Side-chain substitutions in a minibinder against a colicin D immunity domain

The target was a colicin D immunity protein domain-containing protein from Thermaceae, or possibly one domain of it: MFHPTRLTPYLELLEEFIADRLPADVFQAHLRTLWASDTTRYPLEVRRRLEHLVAYPDPAEGSSAVELKLEADRVRLELQDLFPG

The starting binder was a 65-residue miniprotein: SREIEARVKEIAYGYEDADESWAAFKKYVRDLKEAGIINDAEMLEYHKLYMRVYRQVLKERAAAQ

Co-folded model of the target and the binder:
């Protein structure tokens, strides 16, 4: 059963990365670890967004790190829009 | 710059599909960075503008339904 609180660890990790408290490689490793152990049956719109980030290519020098941050922030905002209140 | 901001807004309004809009935005800011016109911090600031405008576009389209 899906409860929106299942997203809290992901939203917290996204916030840390977007605020520059985590390097991109640390963020990706933590995200993939969370996802690998997560047995929740998410709605398709949530699953699609999280899988996009989990499968995102490892960053190349500089430009990929910032591009991952753009993707992460987009996912964070869209998940918040799906579960506003 | 005001020119770049105007282009970002055009991209946000210019596509019906969210993923196409996003891809066009990414290409635009990537090209600007590769040309040395913007840095990483500026790319993130234009991302914030893009997301604000695009979310407004989505609200306008939903209201028109």
């Amino acid at each position: 059963m899906f409860h929106p609180t299942r997203l809290t660890p992901y939203l917290e990790l996204l916030e840390e990365f977007i605020a520059d408290r985590l390097p991109a490689d640390v963020f990706q490793a933590h995200l993939r670890t969370l996802w690998a152990s997560d047995t929740t049956r998410y709605p398709l719109e949530v699953r699609r967004r999280l899988e996009h980030l989990v499968a995102y290519p490892d960053p190349a020098e500089g430009s990929s790190a910032v591009e991952l941050k753009l993707e992460a922030d987009r996912v964070r905002l869209e998940l918040q829009d799906l579960f506003p209140g | 710059s005001r020119e770049i901001e105007a282009r970002v807004k055009e991209i946000a309004y210019g596509y019906e599909d969210a993923d196409e809009s996003w891809a066009a935005f990414k290409k635009y800011v990537r090209d600007l960075k590769e040309a040395g016109i913007i840095n990483d911090a500026e790319m993130l600031e234009y991302h914030k503008l893009y997301m604000r405008v695009y979310r407004q576009v989505l609200k306008e389209r939903a209201a028109a339904q």

The site lay on the target's helices, where nonpolar Val66, Leu70 and Leu77 ran among charged side chains. The binder's second helix supplied salt bridges from Asp19 to target Arg48 and Arg74, from Lys26 to Glu71, and from Arg30 to Glu67. Its third helix covered the nonpolar strip, with Met43, for example, resting on target Val66 and Leu70.

All structures and outcomes described here were computed, and none was measured in an experiment. Each mutant carried substitutions in the binder and was compared with the baseline, the best design up to that point.

The first mutant combined p.Leu44Glu and p.Met51Val in the third helix. Leu44 had lain against target Val66, Lys69 and Leu70, and Met51 against Arg74 and Leu77. Predicted affinity decreased sharply, and the binder could not be placed reliably. A charge at one position and a shorter side chain at the other may both have spoiled the nonpolar packing.

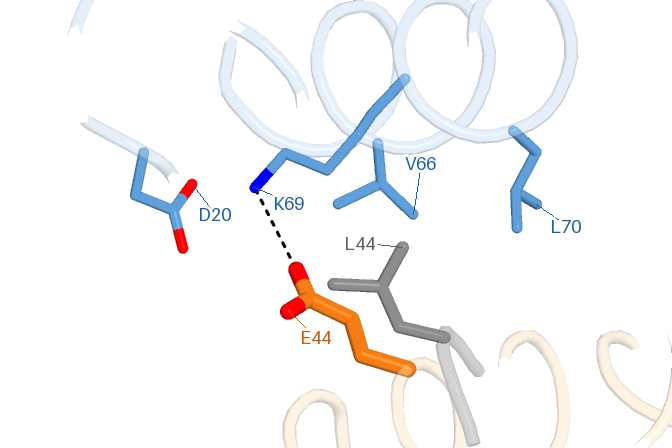
Binder p.Leu44Glu is shown with the old side chain in gray, the new one in orange, and target Asp20, Val66, Lys69 and Leu70 in blue. The close-ups each come from a single predicted structure, whose polar contacts are dashed; some don't hold up in repeat predictions, and the text doesn't count them.

In the second helix, p.Arg30Asn was paired with p.Lys33Leu. Arg30 had bridged to target Glu67, while Lys33 had only grazed Val66. The pair was computed to be unfavorable. Leu33 settled against Val66 and Asn30 brushed it, which suggested that the added packing did not repay the lost salt bridge.

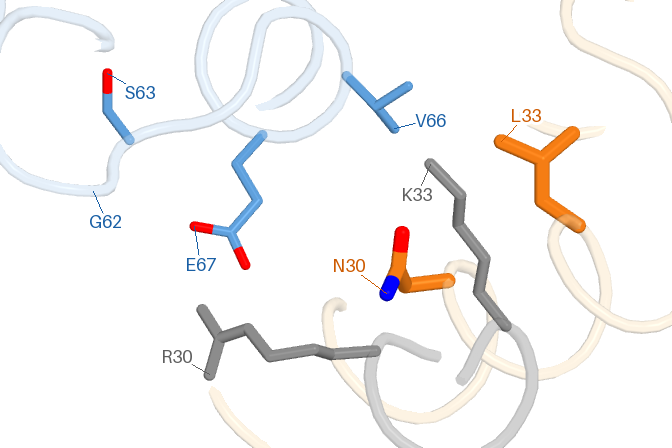
Binder p.Arg30Asn and p.Lys33Leu are shown with target Gly62, Ser63, Val66 and Glu67.

The next mutant carried p.Lys33Glu and p.His47Phe. Lys33 had made its faint contact with target Val66, and His47, in the third helix, had touched Leu70 and hydrogen-bonded to Asp73. The predicted effect was negative. Glu33 made no lasting contact, while Phe47 met target Leu70, Asp73 and Arg74 without a hydrogen bond. Leaving a carboxylate beside a nonpolar ring was one plausible cost.

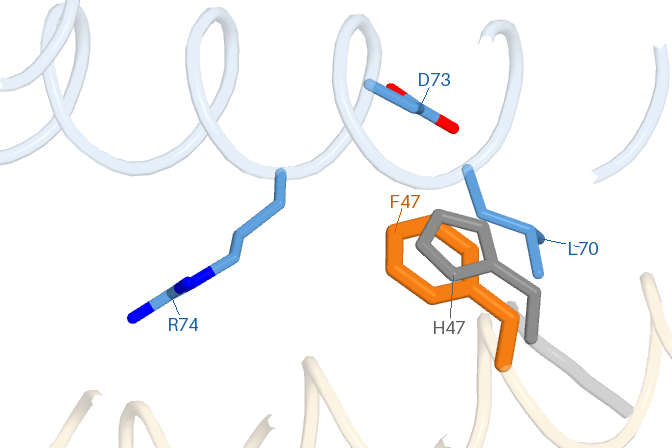
Binder p.His47Phe appears beside target Leu70, Asp73 and Arg74.

The substitutions p.Asp19Gln and p.His47Tyr replaced the partner of target Arg48 and Arg74 and the partner of target Leu70 and Asp73. Together they were computed to be strongly unfavorable, and no dependable binding mode emerged. Neutral glutamine could not form salt bridges, and tyrosine may have been too long for the histidine's place, but their shares could not be separated.

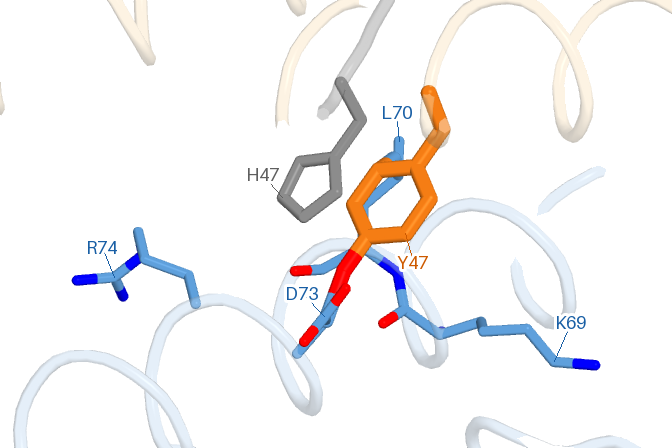
Binder p.His47Tyr is drawn with target Lys69, Leu70, Asp73 and Arg74.

The single substitution p.Phe25Leu altered a second-helix residue that had just reached target Leu70. Predicted affinity decreased. Leu25 lost that contact, and binder Lys48 came near the like-charged target Arg76. So faint a contact explained little, although the ring may have helped to position the binder's helices.

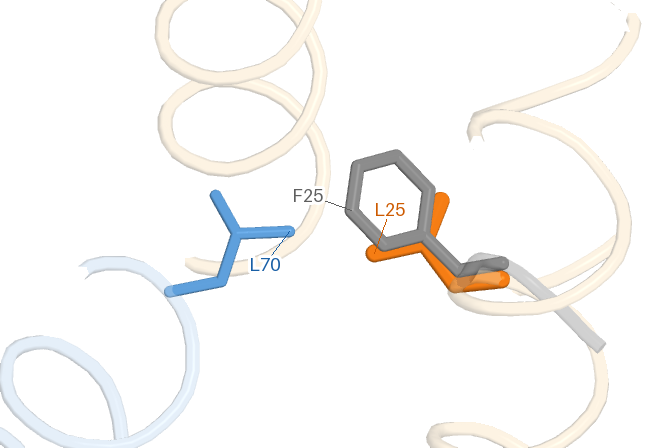
Binder p.Phe25Leu is shown with target Leu70.

Another mutant joined p.Ala18Arg in the second helix to p.Arg55Glu in the third. Ala18 had skimmed target Arg74, and Arg55 had formed a salt bridge with Asp81. The predicted effect was negative, and the binder's placement became uncertain. Each substitution could have brought like charges together, making repulsion a reasonable explanation.

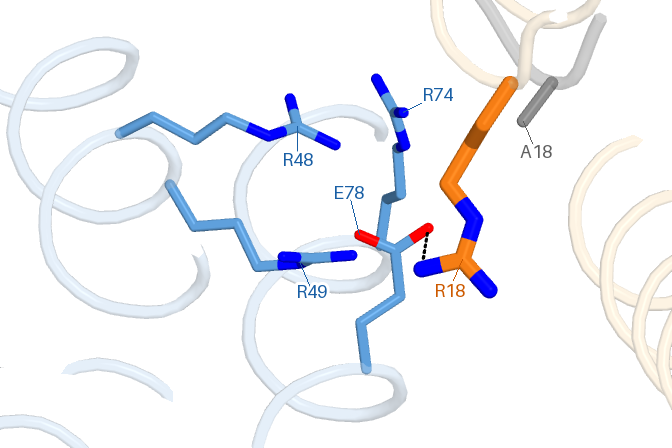
Binder p.Ala18Arg appears with target Arg48, Arg49, Arg74 and Glu78.

With p.Leu44Lys, the leucine lying on target Val66, Lys69 and Leu70 was changed alone. Predicted affinity decreased greatly, leaving no trustworthy model of the complex. An ammonium group was probably ill suited to a nonpolar patch bordered by the target's own lysine.

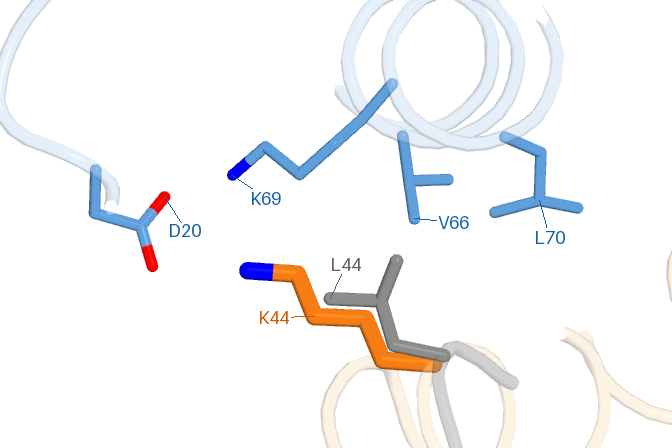
Binder p.Leu44Lys is laid onto the earlier design's pose, beside target Asp20, Val66, Lys69 and Leu70.

The pair p.Ala18Trp and p.Leu44Ile altered the light contact with target Arg74 and the packing on Val66, Lys69 and Leu70. Its predicted effect was strongly negative, and the binder found no convincing position. Tryptophan may have crowded position 18, or β-branched isoleucine may have fitted the helix and its neighbors poorly.

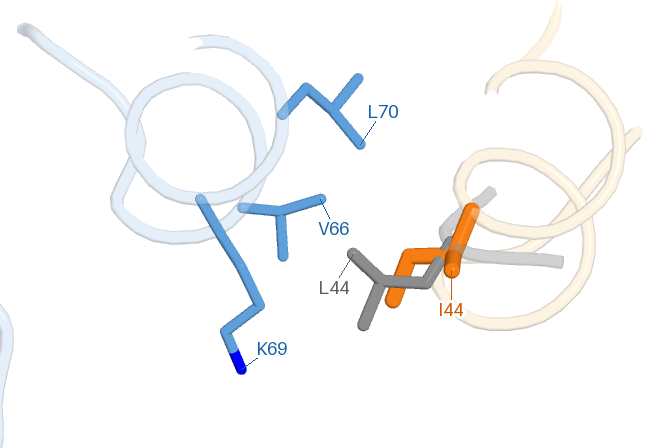
Binder p.Leu44Ile is drawn with target Val66, Lys69 and Leu70.

Next, p.Arg30Leu and p.Leu44Tyr replaced the arginine paired with target Glu67 and the leucine on Val66, Lys69 and Leu70. This mutant was computed to be unfavorable. Leu30 rested on Glu67, which now formed a salt bridge with binder Lys26, and Tyr44 kept only Lys69. Lost packing on Val66 and Leu70 may have contributed, as may the missing arginine.

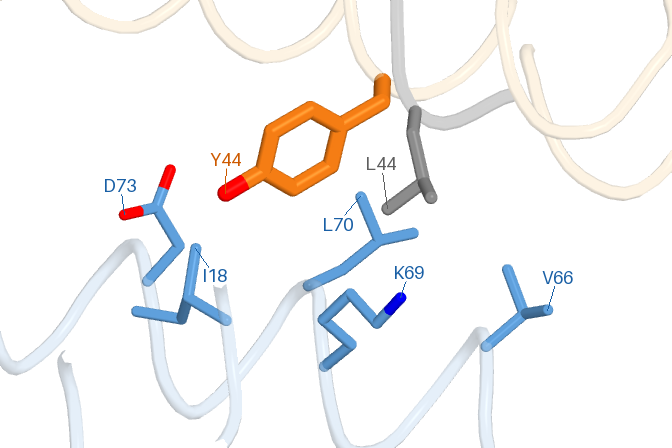
Binder p.Leu44Tyr is shown among target Ile18, Val66, Lys69, Leu70 and Asp73.

The substitution p.Lys26Arg changed the second-helix residue that had bridged to target Glu71. Predicted affinity increased, and this mutant became the baseline. Arg26 lay along target Glu67 and formed salt bridges with both Glu67 and Glu71, while binder Arg55 gained packing on target Leu77. The longer side chain and broad guanidinium group probably spanned the neighboring carboxylates more easily.

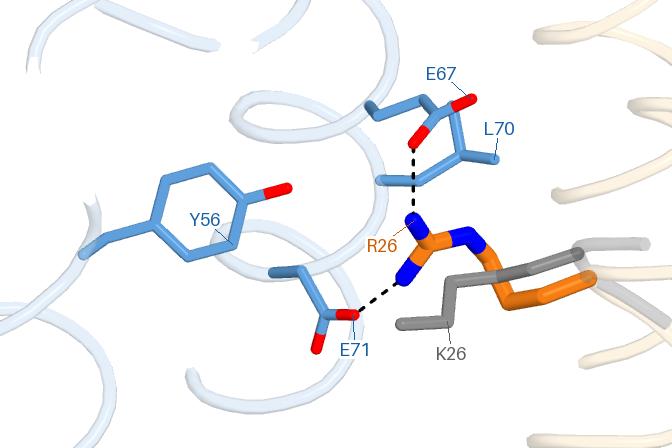
Binder p.Lys26Arg appears with target Tyr56, Glu67, Leu70 and Glu71.

On that baseline, p.Arg26Glu reversed the charge facing target Glu67 and Glu71. The predicted effect was large and negative, with no reliable arrangement of the two chains. A carboxylate would be expected to repel both glutamates, consistent with the better results for lysine and arginine.

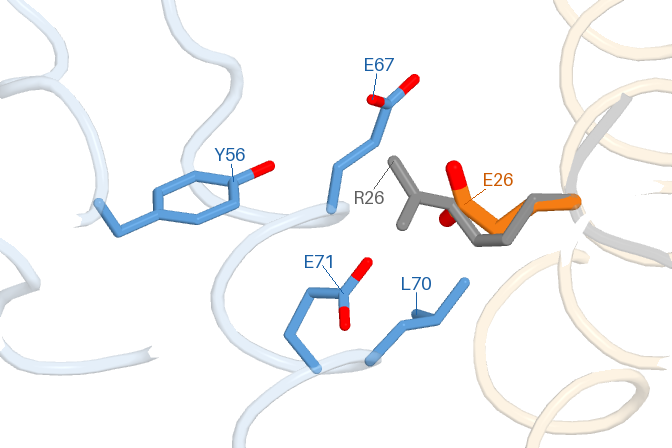
Binder p.Arg26Glu is laid onto the earlier design's pose, beside target Tyr56, Glu67, Leu70 and Glu71.

The following mutant combined p.Trp22Phe and p.Leu44Trp. Trp22, in the second helix, had covered target Leu70, Glu71 and Arg74 and hydrogen-bonded to Glu71, while Leu44 had covered Val66, Lys69 and Leu70. The combination was computed to be favorable, and both substitutions were carried forward. Phe22 kept the packing without the hydrogen bond, and Trp44 met target Ile18, Lys69 and Asp73. Its broad indole may have helped by reaching Ile18, which leucine and tyrosine had not done, although neither substitution was tested alone.

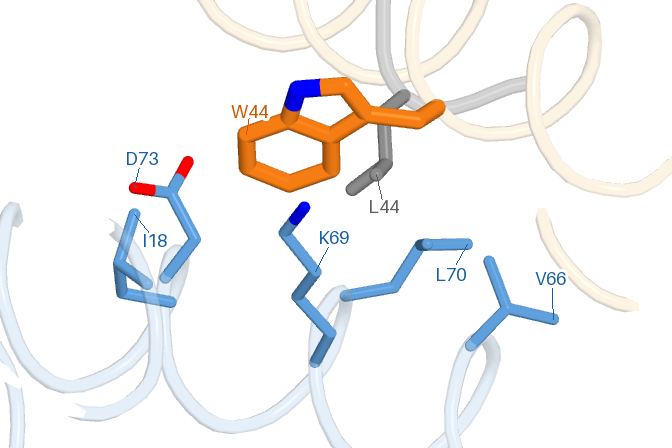
Binder p.Leu44Trp is shown among target Ile18, Val66, Lys69, Leu70 and Asp73.

The substitution p.Glu34Lys reversed a second-helix charge that had no persistent contact with the target. Predicted affinity was essentially unchanged, and the baseline kept Glu34. Lys34 also stayed clear of the target, which probably explained why its charge mattered so little.

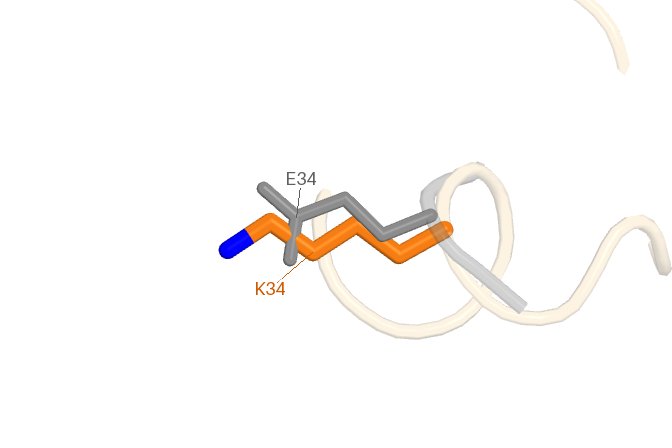
Binder p.Glu34Lys is shown with no target residue near enough to draw.

The pair p.Lys33Gln and p.Asp40Glu changed two neighbors of target Val66, which Lys33 had grazed and third-helix Asp40 had pressed against. Predicted affinity decreased. Gln33 lost its contact, whereas Glu40 remained on Val66. These small differences did not clearly explain the result.

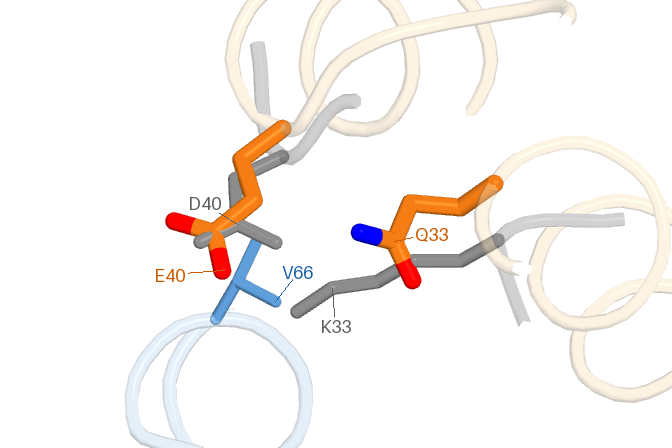
Binder p.Asp40Glu and p.Lys33Gln are drawn with target Val66.

Then p.Ala18Ser was combined with p.Arg26Lys. In the baseline, the backbone of Ala18 had hydrogen-bonded to target Arg74, and Arg26 had touched Leu70 while bridging Glu67 and Glu71. The predicted effect was positive, and both substitutions entered the baseline. Ser18 kept the backbone bond and added a side-chain hydrogen bond to Arg74, while Lys26 retained only Glu71. Because lysine had earlier fared worse than arginine, the serine hydroxyl was the likelier source of the gain, but the background had changed and no mutant isolated it.

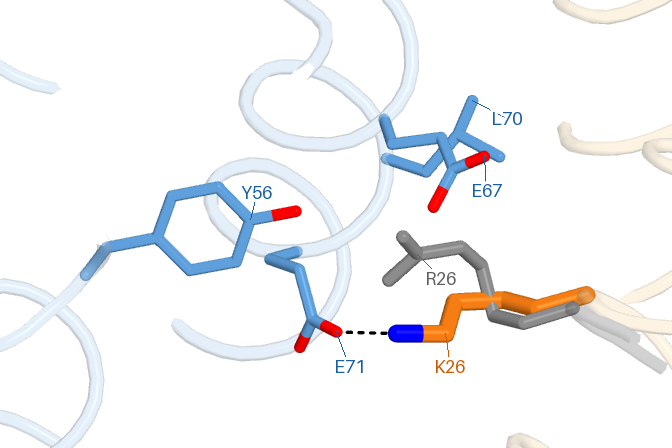
Binder p.Arg26Lys appears with target Tyr56, Glu67, Leu70 and Glu71.

The substitutions p.Ser18Ala and p.Trp44Leu restored two starting residues. Ser18 had bonded to target Arg74, and Trp44 had spread across target Ile18, Lys69, Leu70 and Asp73. The mutant was computed to be highly unfavorable. Ala18 scarcely reached Arg74, and Leu44 returned to Val66, Lys69 and Leu70. This suggested that the hydroxyl, the indole or both were important, and that Phe22, the only remaining substitution, could not sustain the gain alone.

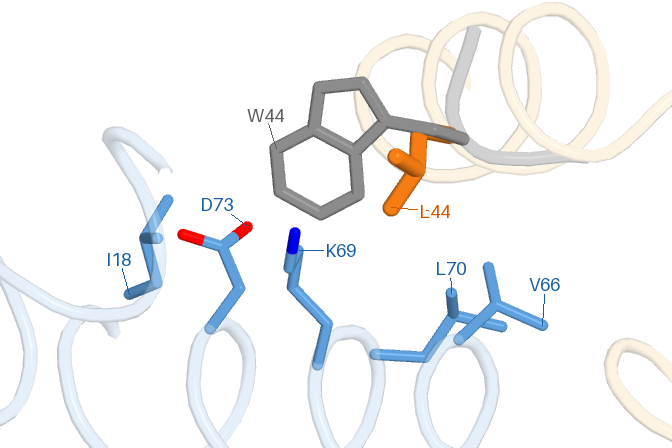
Binder p.Trp44Leu is shown among target Ile18, Val66, Lys69, Leu70 and Asp73.

The best design overall therefore carried p.Ala18Ser, p.Trp22Phe and p.Leu44Trp. It was computed to be far more favorable than the starting binder, and its interface was modelled with confidence.

Its sequence was: SREIEARVKEIAYGYEDSDESFAAFKKYVRDLKEAGIINDAEMWEYHKLYMRVYRQVLKERAAAQ

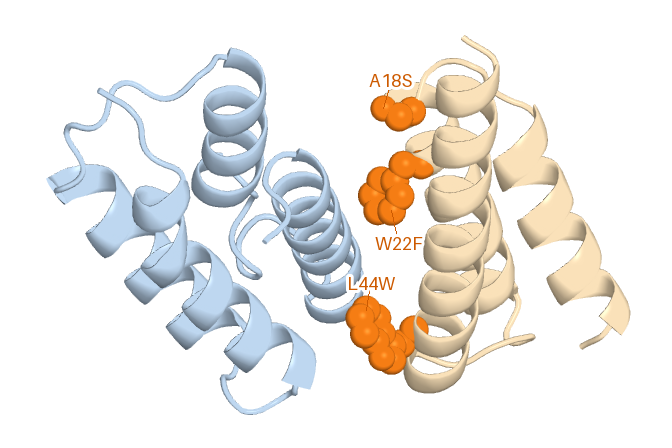
The whole final complex is shown with the target in pale blue, the binder in pale orange, and side chains that differ from the start as orange spheres.

Taken together, the predictions favored a binder that covered the target's nonpolar strip and matched the charges around it. The preferred center had aromatic Phe22 over target Leu70, Glu71 and Arg74 together with a broad Trp44 reaching target Ile18, while binder Met43 and Met51 covered target Val66 and Leu77, respectively. Hydrogen bonds came from the small polar Ser18 to target Arg74 and from His47 to target Asp73.

Around that center, the predictions favored an acid at binder position 19 for target Arg48 and Arg74, lysine or arginine at 26 for Glu71, and arginines at 30 and 55 for Glu67 and Asp81. Most of these preferences rested on paired substitutions, and Met43 was never varied. The clearest things to avoid, each tested alone, were an acid at binder position 26, lysine at 44 and, less severely, leucine in place of Phe25.